# Mutating an antibody Fv against a bacterial KOW domain-containing protein

The target is a bacterial KOW domain-containing protein, or possibly one domain of it: MIERFKKGYFARSKAGHDKDTLYVILDRDDRFVYLSDGRLKEVSNPKKKKEKHLQFIASQAEEIAAKLDSGLEITNEDVRRSLKLYNQNNQ

The binder starts as this antibody Fv: VH: EVQLVESGGALVQPGRSLRLSCAASGFTFSNYHMHWVRQAPGKGLEWVSGILTTPSIKGYADSVKGRFTISRDNAKNSLYLQVNSLRAEDTALYYCVKGGYSSGYSYNPEEDNEYWGQGTLVTVSS VL: DIVMTQFPLSLPVTPGEPASISCRSSQSLLSDDGDIDLDWYLQKPGQSPQLLIYLNSNRDSGVPDRFSGSGSGTDFTLKISRVEAEDVGVYYCMQGLDLITFGQGTRLEIK

Predicted complex (target, then binder):
Amino acid sequence: MIERFKKGYFARSKAGHDKDTLYVILDRDDRFVYLSDGRLKEVSNPKKKKEKHLQFIASQAEEIAAKLDSGLEITNEDVRRSLKLYNQNNQ
Amino acid sequence: EVQLVESGGALVQPGRSLRLSCAASGFTFSNYHMHWVRQAPGKGLEWVSGILTTPSIKGYADSVKGRFTISRDNAKNSLYLQVNSLRAEDTALYYCVKGGYSSGYSYNPEEDNEYWGQGTLVTVSS
Amino acid sequence: DIVMTQFPLSLPVTPGEPASISCRSSQSLLSDDGDIDLDWYLQKPGQSPQLLIYLNSNRDSGVPDRFSGSGSGTDFTLKISRVEAEDVGVYYCMQGLDLITFGQGTRLEIK
């Protein structure tokens, strides 16, 4: 069973000024999901949103997930590359 | 009982470096985001840096970006702050701070409390 | 960075009387989730800071009900309905919407 809003997966905003924005999930706690688009919401200052304002996408940013599992640094370029690849594969 | 014990503060000259440490006990360290907050003598609080339960996800205040590096070692229940190129304005008591929200899906009433250490003093003087 | 401005910076109070501390942010603290990402802390003399109020209006565990927080947009208030001697110290507001920023502090004193 896939854990919803697991780090390394994608999510899309359902509300607010950032509605429809695609993000990579970098981390979470029992209150927030921590998100980055590698541009406006950089890895070092992720956006915090509650699950109810996000659409979970059961698709993994594989390079980022591997880096998170290994404790390696995630860069803004890594995030942008993963989002670009997702958009290309899901047009 | 939660304990956060900071160490590594010293009197140093400008341009020098220190490594601050925080030994944590009494909670599941790897489940909580952690922070460093400093307080210059007679002044207010200033957030310095934070690190998520995913240790590669970290952030810094503009005043220390490029000079300070936060890290954590979950196996040793320890939080660190490498403070380089120290300036007089970095003189402060540095607090280790445990976040109040666990990584996971549900509230943990025994551990989901914010906690502050006693601080370690860094004095930068020429 | 979001700038947090507190006033007054010094607040002398007679025991038993109410107190009110204001905090103003340089931009709205309303999150996309509808929460107001503002916390209040008290640092008693010689102690580490302690959380009083989180998300604008929620008292932390063990905080007396004489403390209350309110506000919206960019203007926020911490109220103490009846000041007691144990309430002396420095009060800080803190925003957590975009990194973390503290206000300058308000020193509450018994006159």

The site on the target combines an acidic stretch (Asp27, Asp29, Asp30), a run of lysines (Lys47 to Lys50) and nonpolar residues such as Leu26, Leu68 and Ile74. Binder residues are marked VH or VL, and numbering is sequential along each chain. All structures and binding effects described here are computed, and none is measured. Each round is compared with the reference, the best design so far.

## Round 1: VH Ser102 to Arg

This CDR-H3 mutation underperforms the starting design in silico. Serine makes a backbone-to-backbone hydrogen bond with target Asp30, which arginine exchanges for a salt bridge. Hydrogen bonds from VH His33 to target Asp29 and from VH Tyr105 to target Glu3 also disappear, so the new charge pair may cost more than it returns.

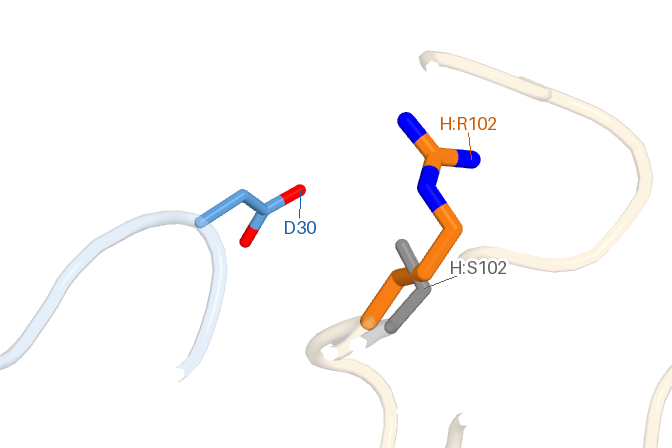
VH Ser102 to Arg beside target Asp30, with the old side chain gray, the new one orange and the target residue blue. Here and below, any dashes link polar atoms that lie close in one sampled model; only those that persist from model to model count as bonds in the text.

## Round 2: VH Pro55 to Asn

Asparagine comes out ahead in the prediction and enters the reference. Proline at this CDR-H2 position has no lasting contact, and asparagine only grazes target Gly71 and Glu73. Its neighbor VH Ser56, however, gains hydrogen bonds to the backbone of target Lys67 and Ile74. VH His33 switches from target Asp29 to Asp27, and VH Thr54 loses hydrogen bonds. Removing the rigid proline plausibly lets the loop settle differently.

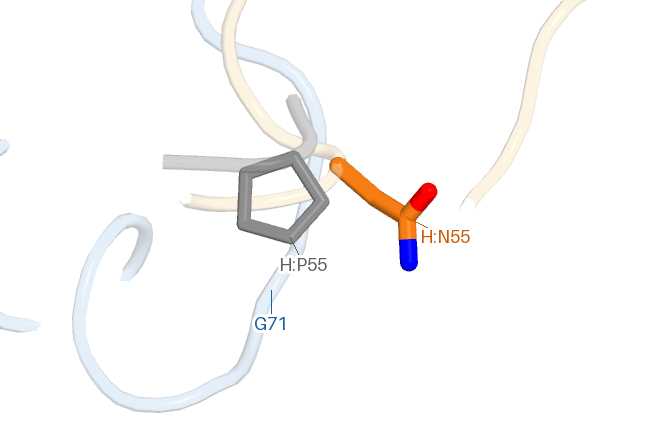
VH Pro55 to Asn near target Gly71.

## Round 3: VH Gly59 to His

This CDR-H2 mutation is computed to be strongly unfavorable. Glycine merely brushes target Ser44, whereas histidine hydrogen-bonds to its backbone and rests against Ser44 and Pro46. The added contacts do not explain the result; the position may need glycine's small size or flexibility.

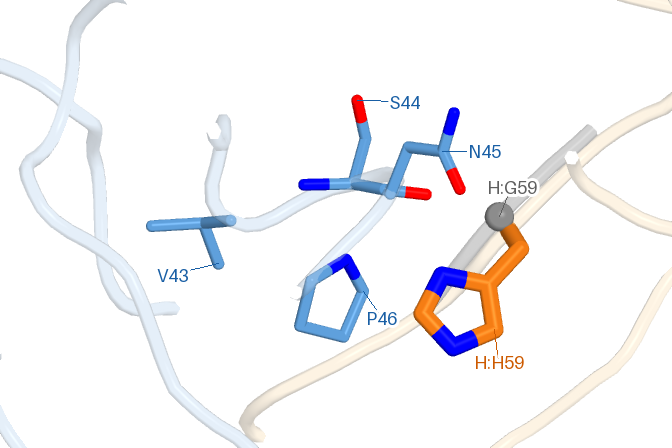
VH Gly59 to His with target Val43, Ser44, Asn45 and Pro46.

## Round 4: VL Asp33 to Ser

Serine comes out behind in the prediction. The CDR-L1 aspartate hydrogen-bonds to target His53 and the Lys50 backbone. Serine keeps those bonds while its packing moves from Lys49 to Lys50, suggesting that the negative charge beside these lysines is what is missed.

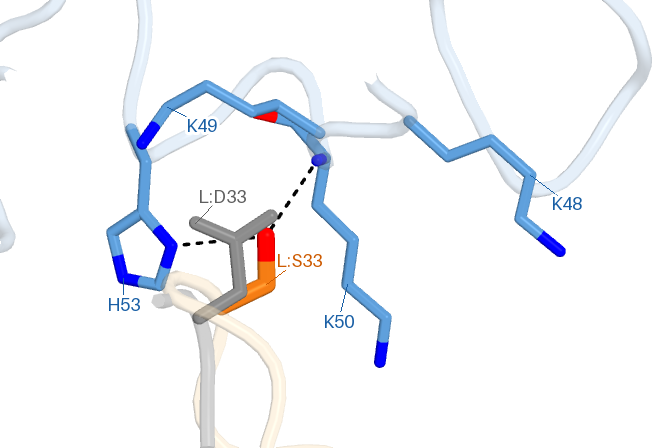
VL Asp33 to Ser among target Lys48, Lys49, Lys50 and His53.

## Round 5: VH Ser56 to Glu

Glutamate underperforms by a wide margin in silico. Serine fits against target Leu68 and Ile74 and hydrogen-bonds to the backbone of Lys67, Leu72 and Ile74. The variant cannot be placed reliably, so its contacts are unknown, but a long, charged side chain probably fits poorly here.

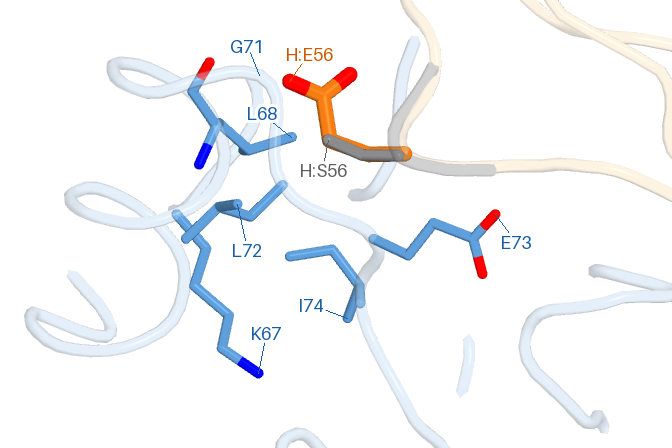
VH Ser56 to Glu with target Lys67, Leu68, Leu72 and Ile74.

## Round 6: VL Asp33 to Asn

The amide is computed to be unfavorable. It hydrogen-bonds to the backbone of target Lys48 and Lys50 and still lies against His53, but loses aspartate's hydrogen bond to that histidine. Since serine keeps that bond and also falls behind, lost charge is the likelier shared cause.

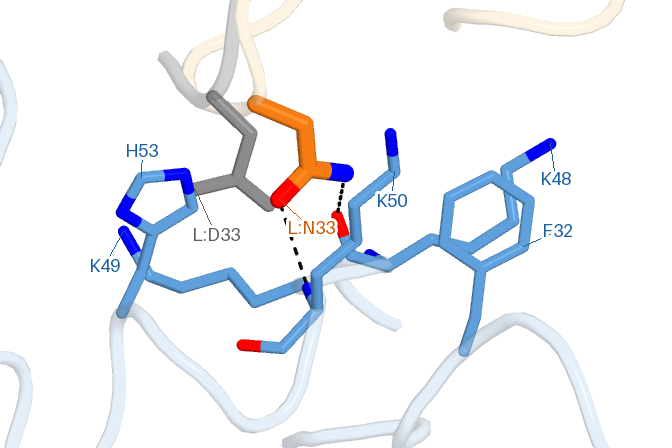
VL Asp33 to Asn beside target Lys48, Lys49, Lys50 and His53.

## Round 7: VH Ser56 to Leu

Leucine comes out far behind in the prediction. As with glutamate, the model gives no dependable arrangement to compare with serine's hydrogen bonds. Charged and nonpolar replacements both fare badly, which hints at a limit on size.

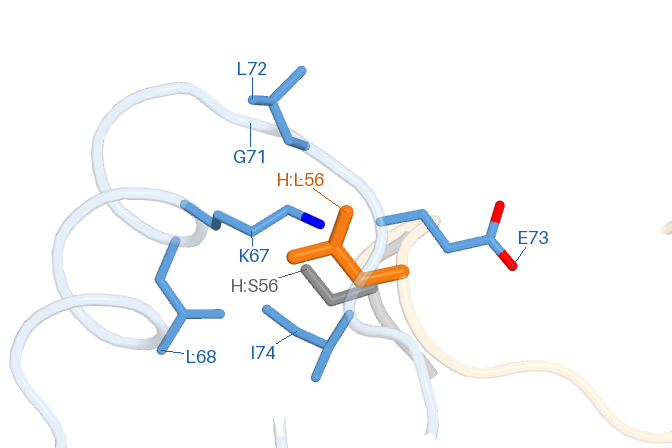
VH Ser56 to Leu with target Lys67, Leu68, Leu72 and Ile74.

## Round 8: VH His33 to Phe and VL Leu97 to Phe

The pair outperforms the reference in silico, and both mutations are carried forward. In CDR-H1, histidine hydrogen-bonds to target Asp27 and touches Tyr34; phenylalanine gives up the bond but lies across Asp27, Asp29 and Tyr34. Neither residue at VL position 97, in CDR-L3, makes a persistent contact. Broader packing in VH is a plausible explanation, though neither mutation is tested alone.

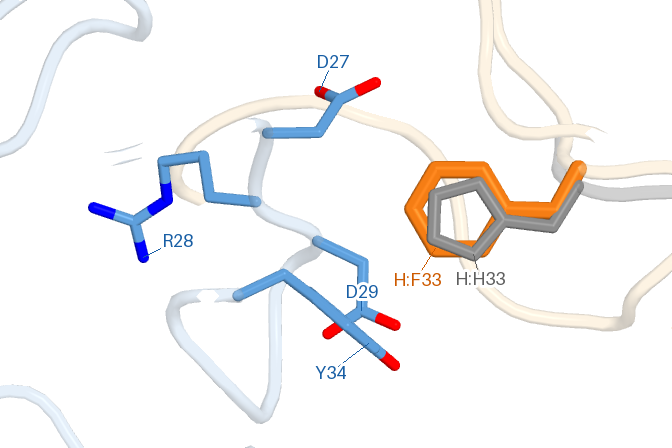
VH His33 to Phe with target Asp27, Arg28, Asp29 and Tyr34.

## Round 9: VH Thr54 to Asp and VH Ile57 to Val

Together these CDR-H2 mutations are computed to be very unfavorable. Aspartate forms a salt bridge with target Lys7, which threonine only skims, and valine keeps isoleucine's contacts with target Leu26 and Val43. VH Ser56, though, loses its hold on target Lys67 and Leu68. That disturbance may outweigh the salt bridge, and either mutation could cause it.

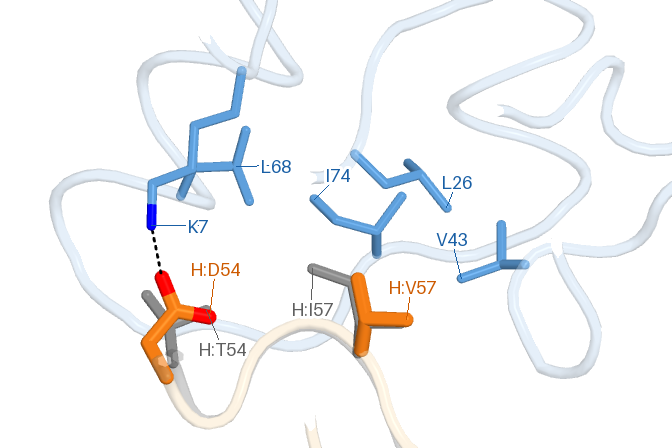
VH Thr54 to Asp and VH Ile57 to Val with target Lys7, Leu26, Val43 and Leu68.

## Round 10: VH Ser56 to Asn and VH Tyr101 to Arg

This combination falls far behind in the prediction. Asparagine bonds to the backbone of target Leu72 and Ile74 but lacks serine's contacts with Lys67 and Leu68. In CDR-H3, tyrosine lies against target Asp29 and Arg31, while arginine hardly reaches Asp30. The binder shifts, and VH Ser102 loses its backbone bond to target Asp30. The mutations' effects cannot be separated.

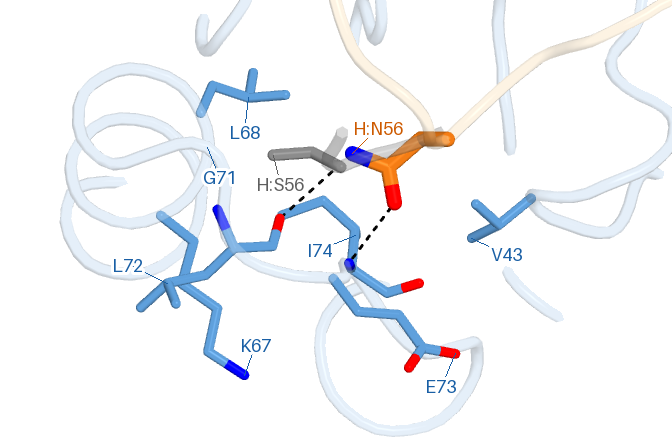
VH Ser56 to Asn near target Lys67, Leu68, Leu72, Glu73 and Ile74.

## Round 11: VH Phe33 to Val

In silico, valine underperforms severely. It retains contact with target Asp29 but not Asp27 or Tyr34, and VH Ser56 loses contacts with target Lys67, Leu68 and Ile74. The large ring may help seat CDR-H2 as well as supplying its own packing.

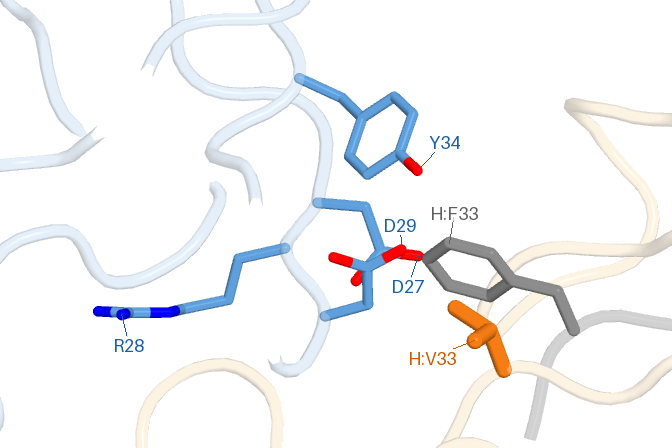
VH Phe33 to Val with target Asp27, Asp29 and Tyr34.

## Round 12: VH Phe33 to Ser

Serine is computed to be highly unfavorable. None of the ring's contacts persists, and VH Thr53 loses hydrogen bonds to target Lys7 and Asp27. Taken with valine, this suggests that the position needs bulk.

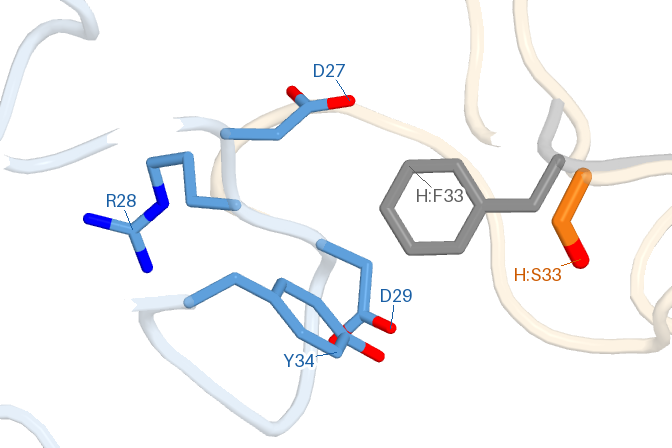
VH Phe33 to Ser with target Asp27, Asp29 and Tyr34.

## Round 13: VH Phe33 to His and VH Gly104 to Tyr

The prediction puts this pair far behind the reference. Histidine keeps phenylalanine's packing partners and adds hydrogen bonds to target Asp27, Asp29 and the Arg28 backbone. In CDR-H3, glycine's backbone bond to target Arg28 gives way to glancing tyrosine contacts, and VH Ser56 again loses part of its network. Crowding by tyrosine is possible, but its effect is not isolated.

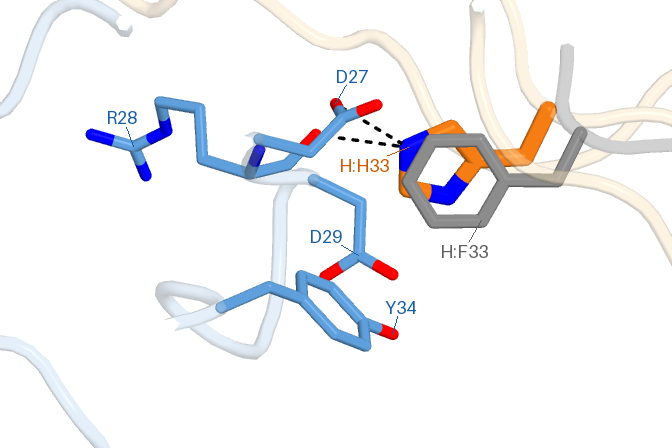
VH Phe33 to His with target Asp27, Arg28, Asp29 and Tyr34.

## Round 14: VL Asp35 to Asn

This CDR-L1 mutation comes out about level in the prediction, and the reference keeps aspartate. A salt bridge with target Lys50 is replaced by packing against target Phe32. Either the bridge contributes little or the new contact compensates.

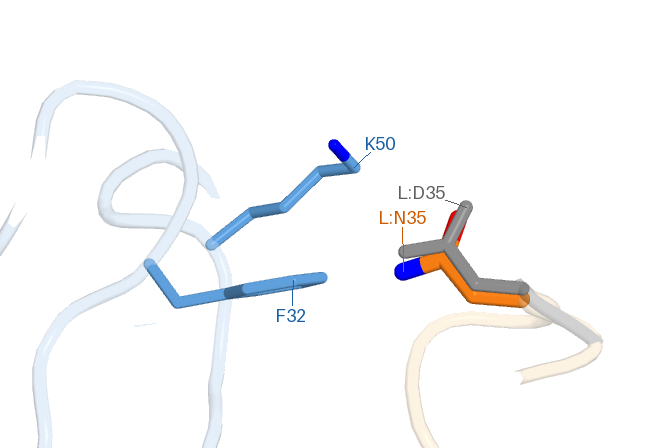
VL Asp35 to Asn with target Phe32 and Lys50.

## Round 15: VH Thr54 to Asn and VH Ser56 to Asn

The double mutation underperforms heavily in silico. VH position 54 stays only lightly in touch with target Lys7 and Leu68. VH Asn56 keeps serine's packing and its bond to target Leu72 but loses those to Lys67 and Ile74, while VL Asp33 also sheds contacts. The result fits a preference for VH Ser56 without isolating it.

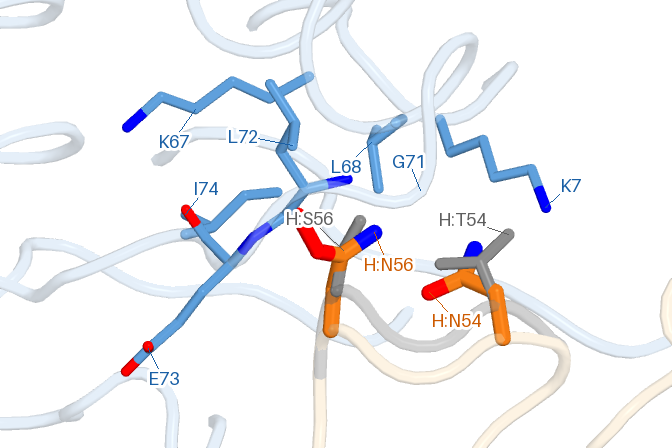
VH Thr54 to Asn and VH Ser56 to Asn with target Lys7, Lys67, Leu68, Leu72 and Ile74.

## The design with VH Phe33, VH Asn55 and VL Phe97

The overall best design comes from round 8 and carries VH Pro55 to Asn, VH His33 to Phe and VL Leu97 to Phe. It comes out far ahead of the start in the prediction, with a confidently modelled interface.

Its sequence is: VH: EVQLVESGGALVQPGRSLRLSCAASGFTFSNYFMHWVRQAPGKGLEWVSGILTTNSIKGYADSVKGRFTISRDNAKNSLYLQVNSLRAEDTALYYCVKGGYSSGYSYNPEEDNEYWGQGTLVTVSS VL: DIVMTQFPLSLPVTPGEPASISCRSSQSLLSDDGDIDLDWYLQKPGQSPQLLIYLNSNRDSGVPDRFSGSGSGTDFTLKISRVEAEDVGVYYCMQGFDLITFGQGTRLEIK

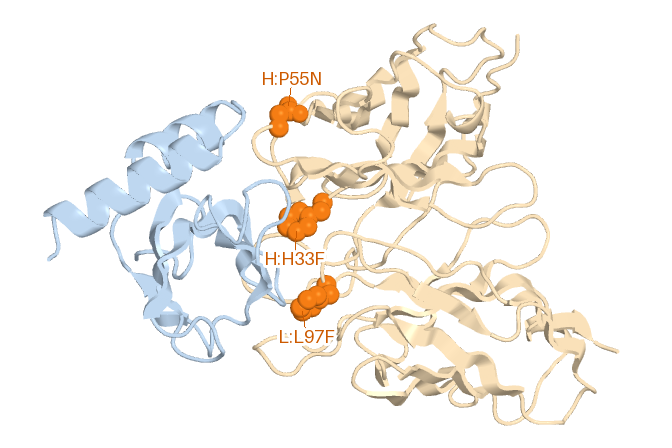
The final complex, with the target pale blue, the binder pale orange and side chains that differ from the start as orange spheres.

## What this target wants from a binder

The predictions favor a large aromatic ring at VH position 33, covering target Asp27, Asp29 and Tyr34. They also favor a small serine at VH position 56, bonded to the target backbone around Lys67, Leu72 and Ile74, with asparagine rather than proline just before it. In CDR-H3, the best model has VH Tyr101 against target Asp29 and Arg31, and backbone bonds from VH Ser102 and Gly104 to target Asp30 and Arg28.

Aspartates in CDR-L1 face the target's lysine run. Negative charge appears preferable at VL position 33, while VL position 35 tolerates asparagine.

The predictions argue against shrinking VH Phe33, enlarging VH Ser56 or Gly59, and adding salt bridges at the expense of existing hydrogen bonds.